# Reshaping a minibinder against an mRNA interferase

The target is an mRNA interferase from the Parcubacteria group.

Target sequence: MTNKLELQFGDIVWAEFAPSVAHRYQDKRLAVVIQSAKPLEKSRLVTVIPLSSLVEEKGEDDIMIFADLKNKLKQDAIAKVYCISSFDHSRFTKKIGSVSPKVSADIKKYLERHFGI

Starting binder: SKKEKLKELEKLLEEQEKLSIQFEKEAEKAEKKGEVFGESNEAFQQIMQQQHQIVKQQFQILKN

Predicted complex (target, then binder):
């Protein structure tokens, strides 16, 4: 399969962790794309922020994302920015939607503040 | 220069790939011990600290 998702900042994607290693935890996890190495295309890595549906566990560093028509979430979620991570692009099998411009701006502000840029 | 920034970015992406492999390896190790691999786990925290440094450098390069 030569399918290569074209991903942009703010896209919401399904991510699958290594199912052969974590059989009981073959969870599809939603994540927000922060950076794709598309211009370089040499790297297969995509940097994402994982989403959690456990909104009652939101901390001060988490960003609330309410389900809406553009992001197509089935339920509200929190973006766990501290858990920013990179994975091989093959783990992202489907784009489901995109965060709103407001959420995108909130994420960008958090990243700039947290990373000091 | 743009060429130097791309070369530096490629090195950071290689480091992220190695860290991603380490993440999965440490996650498997924790699972075998019946431990949660998350924010309360020491190896998770050490990996996240390294990830944060790489991401910071990537943002600096891509901003310019």
């Amino acid at each position: 399969m030569t399918n290569k998702l074209e991903l942009q900042f703010g896209d919401i994607v399904w991510a699958e962790f290594a199912p052969s290693v974590a059989h009981r935890y073959q969870d599809k996890r939603l994540a927000v794309v922060i950076q794709s190495a598309k211009p370089l295309e040499k790297s297969r890595l995509v940097t994402v922020i994982p989403l959690s549906s456990l909104v009652e566990e939101k901390g001060e560093d988490d960003i609330m994302i309410f389900a809406d028509l553009k992001n197509k979430l089935k339920q509200d979620a929190i973006a766990k920015v501290y858990c920013i991570s990179s994975f091989d692009h093959s783990r992202f099998t489907k784009k489901i939607g995109s965060v709103s411009p407001k959420v995108s701006a909130d994420i960008k502000k958090y990243l700039e503040r947290h990373f000091g840029i | 220069s743009k060429k130097e920034k791309l070369k530096e970015l490629e090195k950071l992406l290689e480091e992220q790939e190695k860290l991603s492999i380490q993440f999965e390896k440490e996650a498997e190790k924790a699972e075998k011990k019946g431990e949660v691999f998350g924010e309360s786990n020491e190896a998770f925290q050490q990996i996240m600290q390294q990830q944060h440094q790489i991401v910071k450098q990537q943002f600096q390069i891509l901003k310019n």

Structures and outcomes alike are computed, not measured, with each effect drawn from a comparison of predicted interfaces.

## Leucine 9 to valine, glutamate 28 to histidine, glutamate 31 to aspartate

In the starting binder, our first reference, Glu28 and Glu31 on helix 1 rest against the target's Val21 and Tyr25, while Leu9 has no steady partner. Is the binder improved by these swaps?

It appears not; predicted binding worsens. No reliable pose emerges, so contacts cannot tell us why.

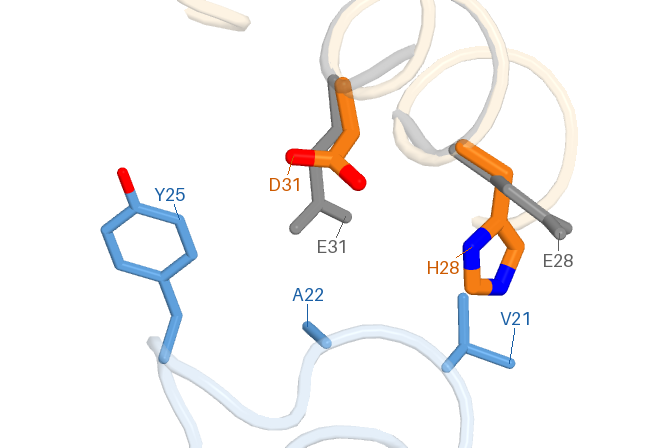
Glutamate 31 to aspartate and glutamate 28 to histidine are overlaid on the reference pose near target Val21 and Tyr25, with old side chains gray, new ones orange and target residues blue. Only one of the repeated predictions is pictured each time, with dashes for its possible hydrogen bonds; the text follows the consensus of the predictions, so the two can differ.

## Leucine 9 to lysine, glutamate 24 to arginine, phenylalanine 59 to tyrosine

Leu9 is free, but Glu24 forms a salt bridge with the target's Arg91. On helix 2, Phe59 nestles against target Ile34, Leu111, Phe115 and Ile117. Do these swaps help or harm?

They harm predicted binding badly, leaving the pose uncertain. Arginine facing arginine would repel, and tyrosine brings a hydroxyl to a greasy patch; either could be responsible.

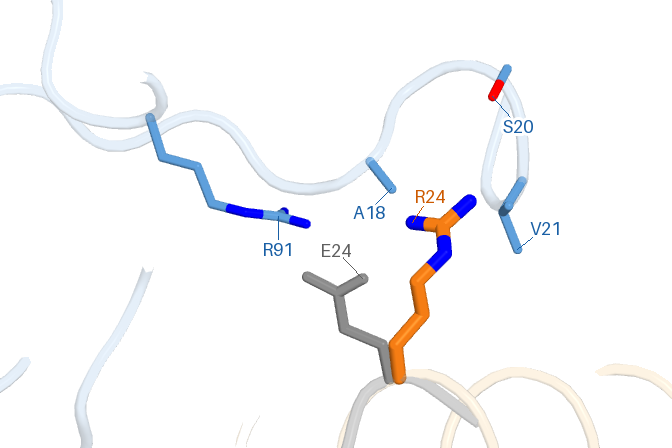
Glutamate 24 to arginine is overlaid on the reference pose near target Arg91.

## Phenylalanine 59 to leucine, glutamine 60 to valine

Phe59 covers that hydrophobic patch, while its neighbour Gln60 has no regular contact. Does this pair sacrifice binding strength?

No, predicted strength is about preserved, and the reference stays. Leu59 keeps the target's Phe115 and Ile117 but loses Ile34 and Leu111, and Val60 grazes Ile117. An aromatic ring seems dispensable here.

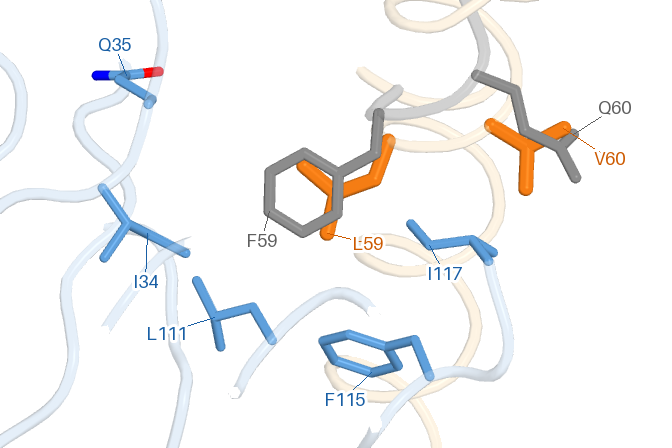
Phenylalanine 59 to leucine and glutamine 60 to valine are shown with target Leu111, Phe115 and Ile117.

## Glutamate 17 to tyrosine, serine 20 to glutamate, histidine 52 to phenylalanine

The binder's Glu17 leans on target Leu45, and its Ser20 hydrogen-bonds to the backbone of target Ser86. His52, on helix 2, bonds to the backbone of target Tyr82 and lies against that residue and Phe115. Is this design an improvement?

Apparently not; modelled binding weakens, with no trustworthy pose. Phenylalanine cannot make histidine's hydrogen bond, and glutamate may be too long for serine's place.

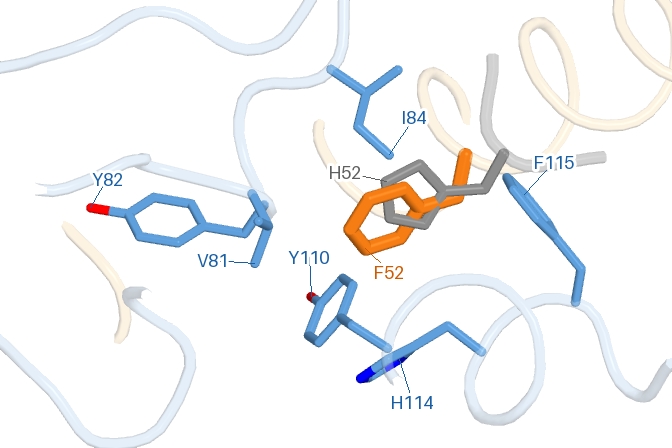
Histidine 52 to phenylalanine is shown with target Tyr82, His114 and Phe115.

## Leucine 6 to valine, leucine 13 to methionine, glutamine 51 to alanine

Leu6 has no steady partner, Leu13 brushes the target's Ser43 and Leu45, and Gln51 rests on target Ser85. Plainly put, do these swaps help or harm?

They harm predicted binding, and the binder's placement becomes doubtful. Alanine may leave a gap beside Ser85, though the other swaps could matter too.

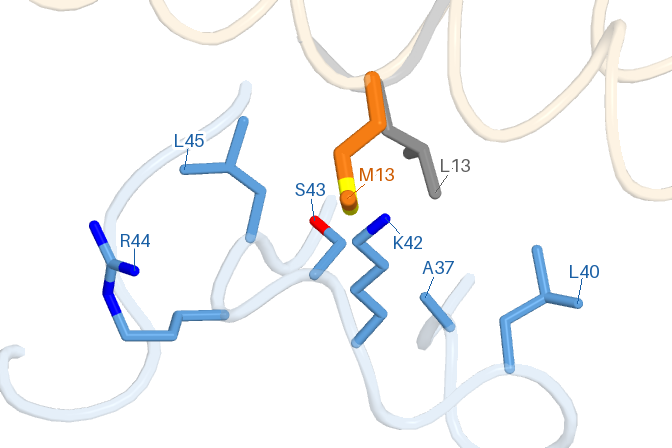
Leucine 13 to methionine is overlaid on the reference pose near target Ser43 and Leu45.

## Glutamate 17 to arginine, glutamine 45 to alanine, phenylalanine 59 to valine

Glu17 touches target Leu45, the binder's Gln45 hydrogen-bonds to and lies against target Tyr82, and Phe59 covers the patch around target Phe115. Is binding strength sacrificed?

Yes, predicted strength falls, and no dependable pose remains. Two side chains shrink, and valine may be too short to reach the patch.

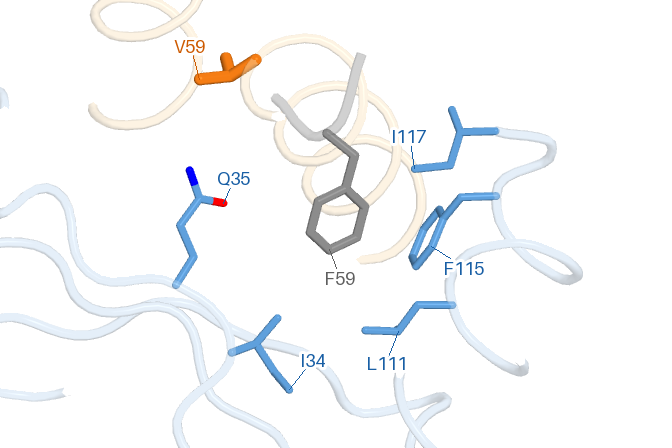
Phenylalanine 59 to valine is overlaid on the reference pose near target Phe115 and Ile117.

## Glutamate 24 to alanine, phenylalanine 59 to isoleucine

Glu24 pairs with the target's Arg91, and Phe59 meets its hydrophobic patch. Is the binder improved by this pair?

It appears not; predicted binding is far worse, and the pose is unresolved. Alanine cannot form the salt bridge. Isoleucine, unlike leucine, branches next to the backbone and may also fit poorly.

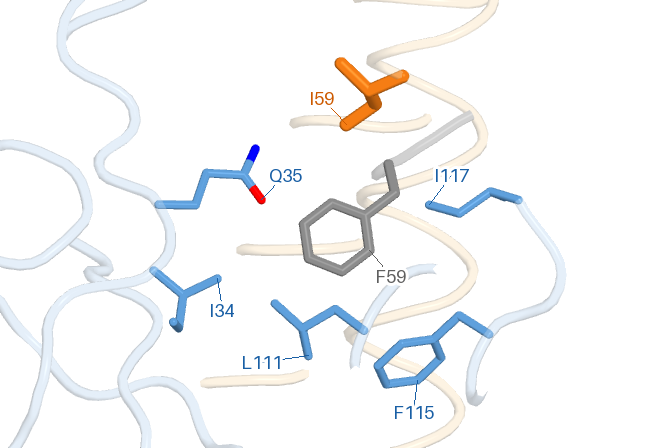
Phenylalanine 59 to isoleucine is overlaid on the reference pose near target Leu111, Phe115 and Ile117.

## Glutamine 16 to threonine, glutamate 28 to lysine, glutamate 31 to arginine

Gln16, on helix 1, hydrogen-bonds to and rests on the target's Ser86. Glu28 and Glu31 touch target Val21 and Tyr25. Do these swaps help or harm?

They harm predicted binding greatly, with no convincing pose. Threonine may fall short of Ser86, but the two charge reversals are suspects as well.

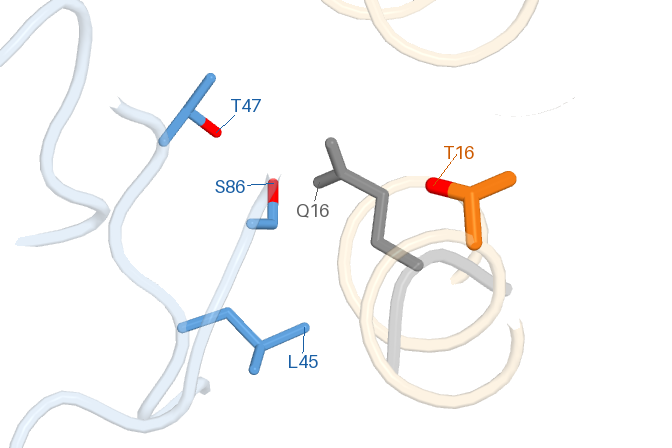
Glutamine 16 to threonine is overlaid on the reference pose near target Ser86.

## Leucine 13 to glutamate, glutamine 60 to isoleucine, isoleucine 61 to threonine

Leu13 only skims the target's Ser43 and Leu45, while Gln60 and Ile61 have no lasting contacts. Does this design sacrifice binding strength?

No, computed strength is much the same, so the reference stands. Glu13 lies against target Leu40, Ser43 and Leu45 and hydrogen-bonds to Ser43 and the Arg44 backbone. The other two stay unengaged. The contacts do not explain why these new bonds bring no net gain.

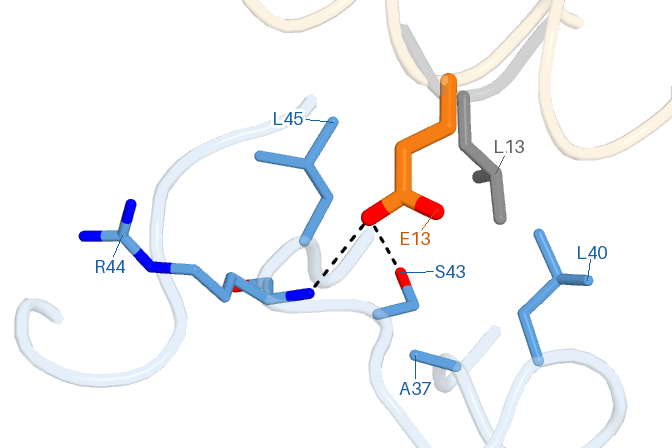
Leucine 13 to glutamate is shown with target Leu40, Ser43, Arg44 and Leu45.

## Leucine 6 to tryptophan, methionine 48 to asparagine, valine 55 to asparagine

Leu6 is unengaged. On helix 2, Met48 sits against the target's Tyr82 and Cys83, and Val55 against its Ile84 and Phe115. Do these swaps improve the binder?

It seems not; predicted binding worsens, and no firm pose is found. Polar amides are probably poor substitutes on this largely nonpolar surface.

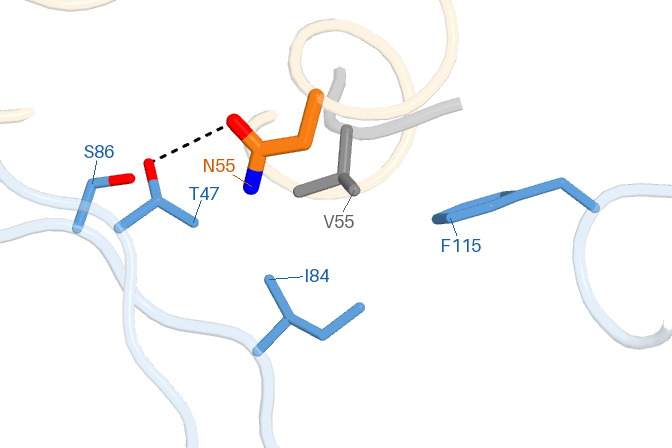
Valine 55 to asparagine is shown with target Ile84 and Phe115.

## Leucine 13 to glutamate, glutamate 24 to aspartate, alanine 27 to serine

Leu13 grazes the target's Ser43 and Leu45, Glu24 pairs with its Arg91, and Ala27 has no steady partner. Do these helix 1 swaps help or harm?

They help predicted binding, and this design becomes the reference. Glu13 again bonds to target Ser43 and the Arg44 backbone, Asp24 keeps the salt bridge, and Ser27 brushes target Ala18. Elsewhere, binder Ser20 meets target Phe87, binder Glu39 pairs with Lys80, and binder Lys63 bonds to the Gly116 backbone. The shorter acid may let the binder settle differently, but no swap earns the credit alone.

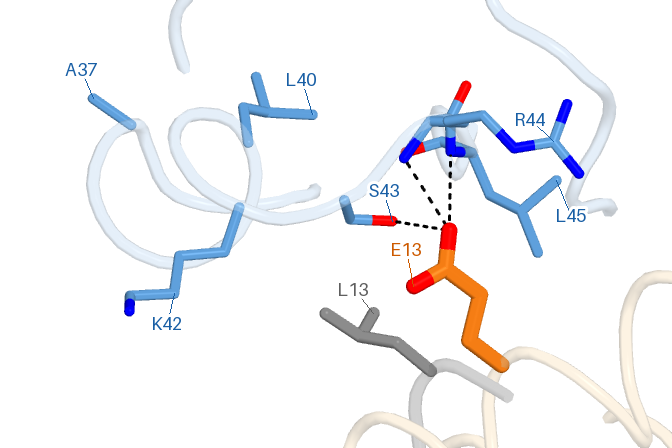
Leucine 13 to glutamate is shown with target Ser43, Arg44 and Leu45.

## Leucine 6 to alanine, glutamine 16 to tyrosine, glutamate 31 to glutamine

Gln16 now lies against the target's Leu45 and Ser86, still hydrogen-bonding to the latter. Glu31 touches target Tyr25, and Leu6 has no steady contact. Is binding strength sacrificed?

Yes, predicted strength drops sharply, and the pose is unreliable. Tyrosine may be too bulky where threonine seemed too short, though neither swap comes alone.

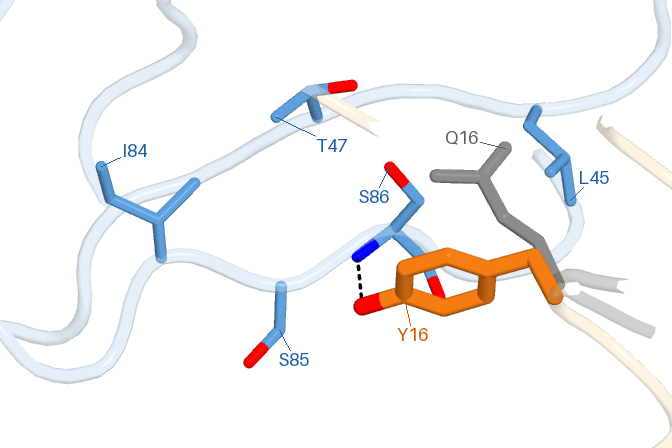
Glutamine 16 to tyrosine is shown with target Leu45 and Ser86.

## Serine 27 to alanine, phenylalanine 59 to histidine, lysine 63 to glutamate

Ser27 skims the target's Ala18, Phe59 rests on its Phe115 and Ile117, and Lys63 bonds to its Gly116 backbone. Is the binder improved?

It appears not; modelled binding is far worse, without a credible pose. Histidine is a polar ring for a nonpolar patch, and glutamate cannot donate a hydrogen bond as lysine does.

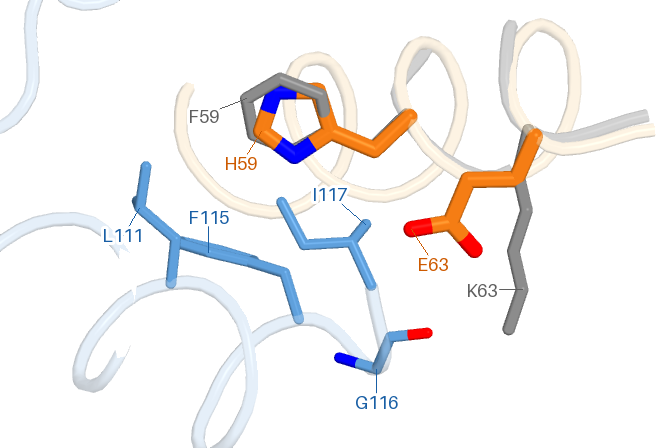
Phenylalanine 59 to histidine and lysine 63 to glutamate are overlaid on the reference pose near target Phe115, Gly116 and Ile117.

## Glutamate 31 to alanine, glutamine 49 to aspartate

Glu31 leans on the target's Tyr25, while Gln49, on helix 2, just reaches its Tyr82. Does this pair help or harm?

It helps, according to the prediction, and gives us a new reference. Yet Ala31 has no steady contact, and Asp49 still only grazes Tyr82. The binder's Gln45 also lets go of Tyr82, and its Ser20 of target Phe87. The contacts do not account for this gain.

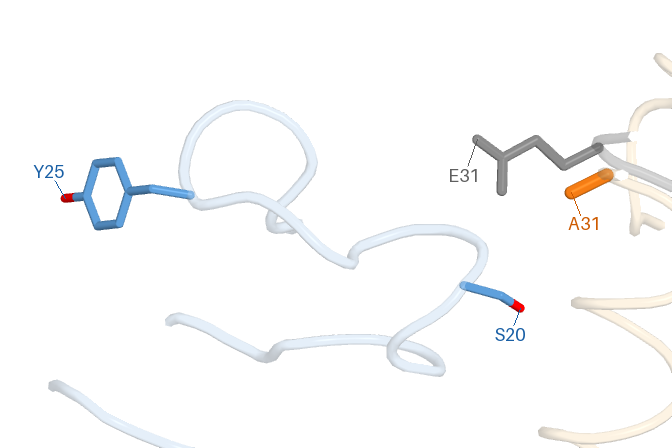
Glutamate 31 to alanine is shown with target Ser20 and Tyr25.

## Glutamate 17 to proline, aspartate 24 to glutamate, serine 27 to leucine

Glu17 rests on the target's Leu45, Asp24 pairs with its Arg91, and Ser27 brushes its Ala18. Do these swaps sacrifice binding strength?

Yes, a great deal of predicted strength goes. Pro17 and Glu24 keep those partners, while Leu27 finds none. Binder Ser20 gains a bond to the target's Ser86 backbone, but Glu13, Glu39 and Gln51 lose target Leu45, Lys80 and Ile84, respectively. Proline lacks the backbone hydrogen a helix needs, so distortion of helix 1 is plausible.

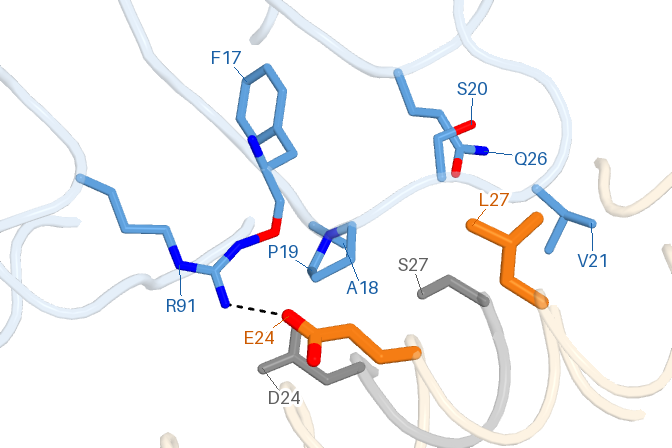
Aspartate 24 to glutamate and serine 27 to leucine are shown with target Ala18, Pro19 and Arg91.

## Phenylalanine 23 to tyrosine, glutamate 28 to alanine, phenylalanine 59 to leucine

Phe23, on helix 1, lies against the target's Phe17 and Phe87, and Glu28 skims target Ser20. Phe59 covers target Leu111, Phe115 and Ile117. Is this design an improvement?

It appears so; predicted binding strengthens, and it becomes the reference. Tyr23 keeps only Phe87, Ala28 stands free, and Leu59 holds Phe115 and Ile117. Binder Met48 gains target Ile84, while Leu6, Glu13 and Gln16 lose their packing against target Leu40, Leu45 and Ser86. Leucine 59 was part of a neutral design earlier, so it may simply be tolerated; the source of the gain is unclear.

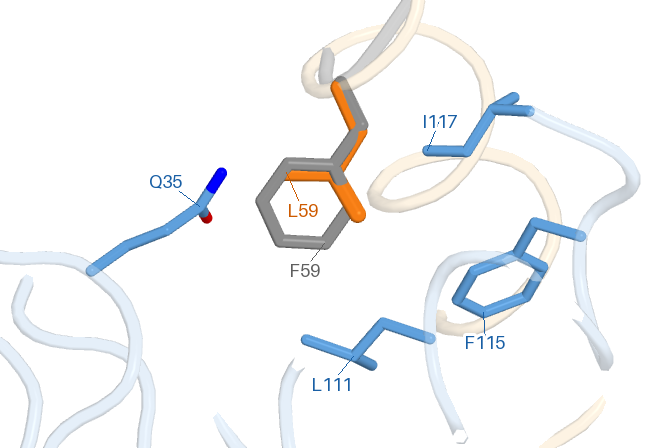
Phenylalanine 59 to leucine is shown with target Leu111, Phe115 and Ile117.

## Methionine 48 to phenylalanine, histidine 52 to phenylalanine

Met48 spans the target's Tyr82, Cys83 and Ile84. His52 lies against target Tyr82, Ile84, His114 and Phe115, hydrogen-bonding to His114 and the Tyr82 backbone. Do these swaps help or harm?

They harm predicted binding severely. Phe48 meets target Cys83 and Ser85, while Phe52 keeps Tyr82, His114 and Phe115 but makes no hydrogen bonds. Binder Val55 gains target Ile84, and binder Glu39 slips off Tyr82. Extra hydrophobic bulk probably cannot replace histidine's bonds and methionine's flexible fit.

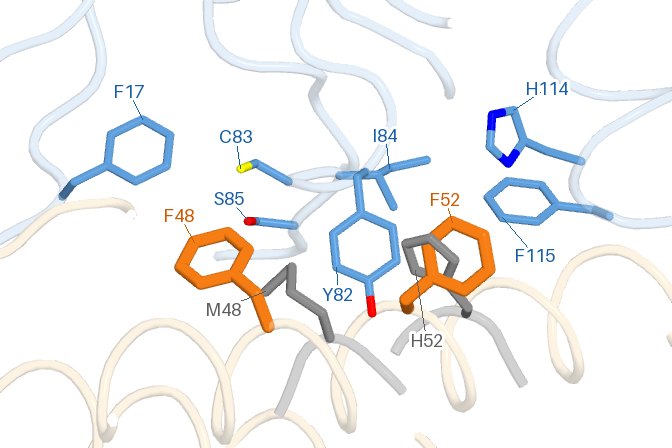
Methionine 48 to phenylalanine and histidine 52 to phenylalanine are shown with target Tyr82, Cys83, His114 and Phe115.

## Glutamate 13 to arginine, aspartate 24 to asparagine, methionine 48 to phenylalanine

Glu13 touches the target's Leu40 and Ser43, Asp24 rests on its Pro19 and pairs with its Arg91, and Met48 spans its Tyr82 to Ile84. Is binding strength sacrificed?

Yes, predicted strength falls steeply, with no secure pose. Asparagine keeps aspartate's shape but loses the salt bridge's charge, and arginine brings positive charge near the target's Lys42 and Arg44. Phe48 may contribute too.

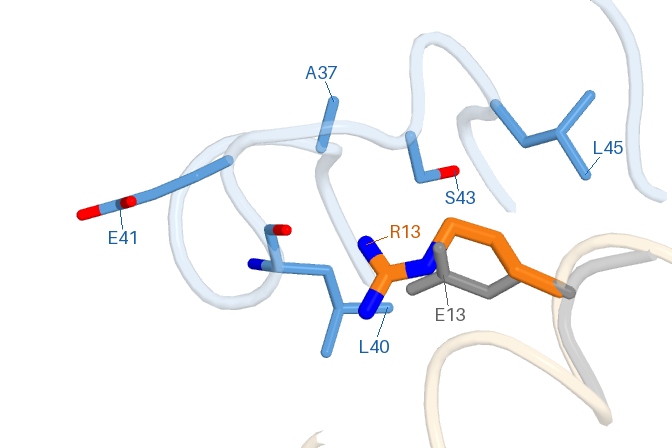
Glutamate 13 to arginine is overlaid on the reference pose near target Leu40 and Ser43.

## Glutamate 10 to lysine, serine 27 to alanine

Glu10, early in helix 1, forms a salt bridge with the target's Lys42, and Ser27 grazes its Tyr25. Is the binder improved by this pair?

It appears not; predicted binding is far worse. Lys10 merely brushes target Glu41, and Ala27 has no steady partner. Binder Val55 gains target Ile84, but Glu13, Asp24 and Glu39 lose target Leu40, Pro19 and Lys80. Reversing the charge beside Lys42 is the likelier cause, though alanine 27 is not cleared.

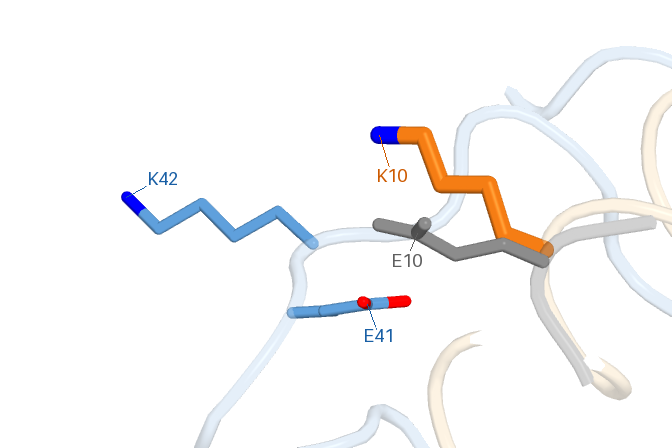
Glutamate 10 to lysine is shown with target Glu41 and Lys42.

## What does this target want from a binder?

The best design is the reference that introduced Tyr23, Ala28 and Leu59, and it also carries Glu13, Asp24, Ser27, Ala31 and Asp49. It is predicted to bind far better than the starting binder, with a confidently modelled interface.

Final binder: SKKEKLKELEKLEEEQEKLSIQYDKESAKAAKKGEVFGESNEAFQQIMDQQHQIVKQQLQILKN

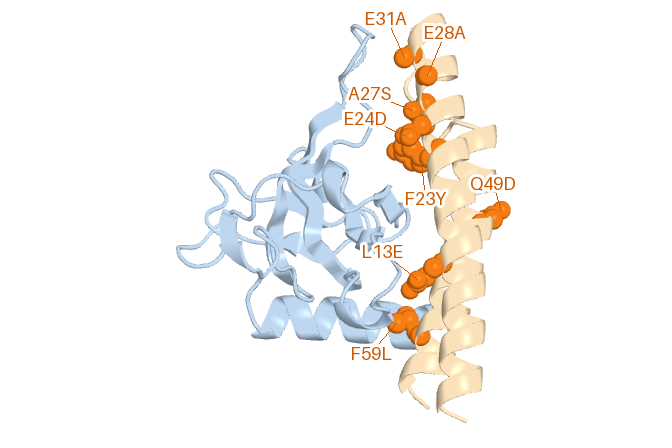
The final complex is shown with the target pale blue, the binder pale orange and side chains that differ from the start as orange spheres.

The predictions favor acids facing the target's basic residues: binder Glu10 with Lys42, Asp24 with Arg91, and the loop's Glu39 with Lys80. Along helix 1, they also favor glutamate at 13 beside target Leu40 and Ser43, glutamine at 16 bonding to Ser86, and an aromatic ring at 23 against Phe87. Alanine suffices at 28 and 31.

On helix 2, they favor a nonpolar stripe of Met48, Val55 and Leu59 across the target's Tyr82 to Ile84, Phe115 and Ile117, with phenylalanine also workable at 59. Within that stripe, His52 hydrogen-bonds to the target's Tyr82 backbone and His114, while binder Gln51 reaches Ser86.

Since the swaps come in groups, the cautions are inferences. The predictions argue against positive charge at binder positions 10 and 13, losing the acid at 24, replacing Gln16, and proline within helix 1. They also disfavor phenylalanine at 48 or 52, asparagine at 48 or 55, and polar rings or beta-branched side chains at 59.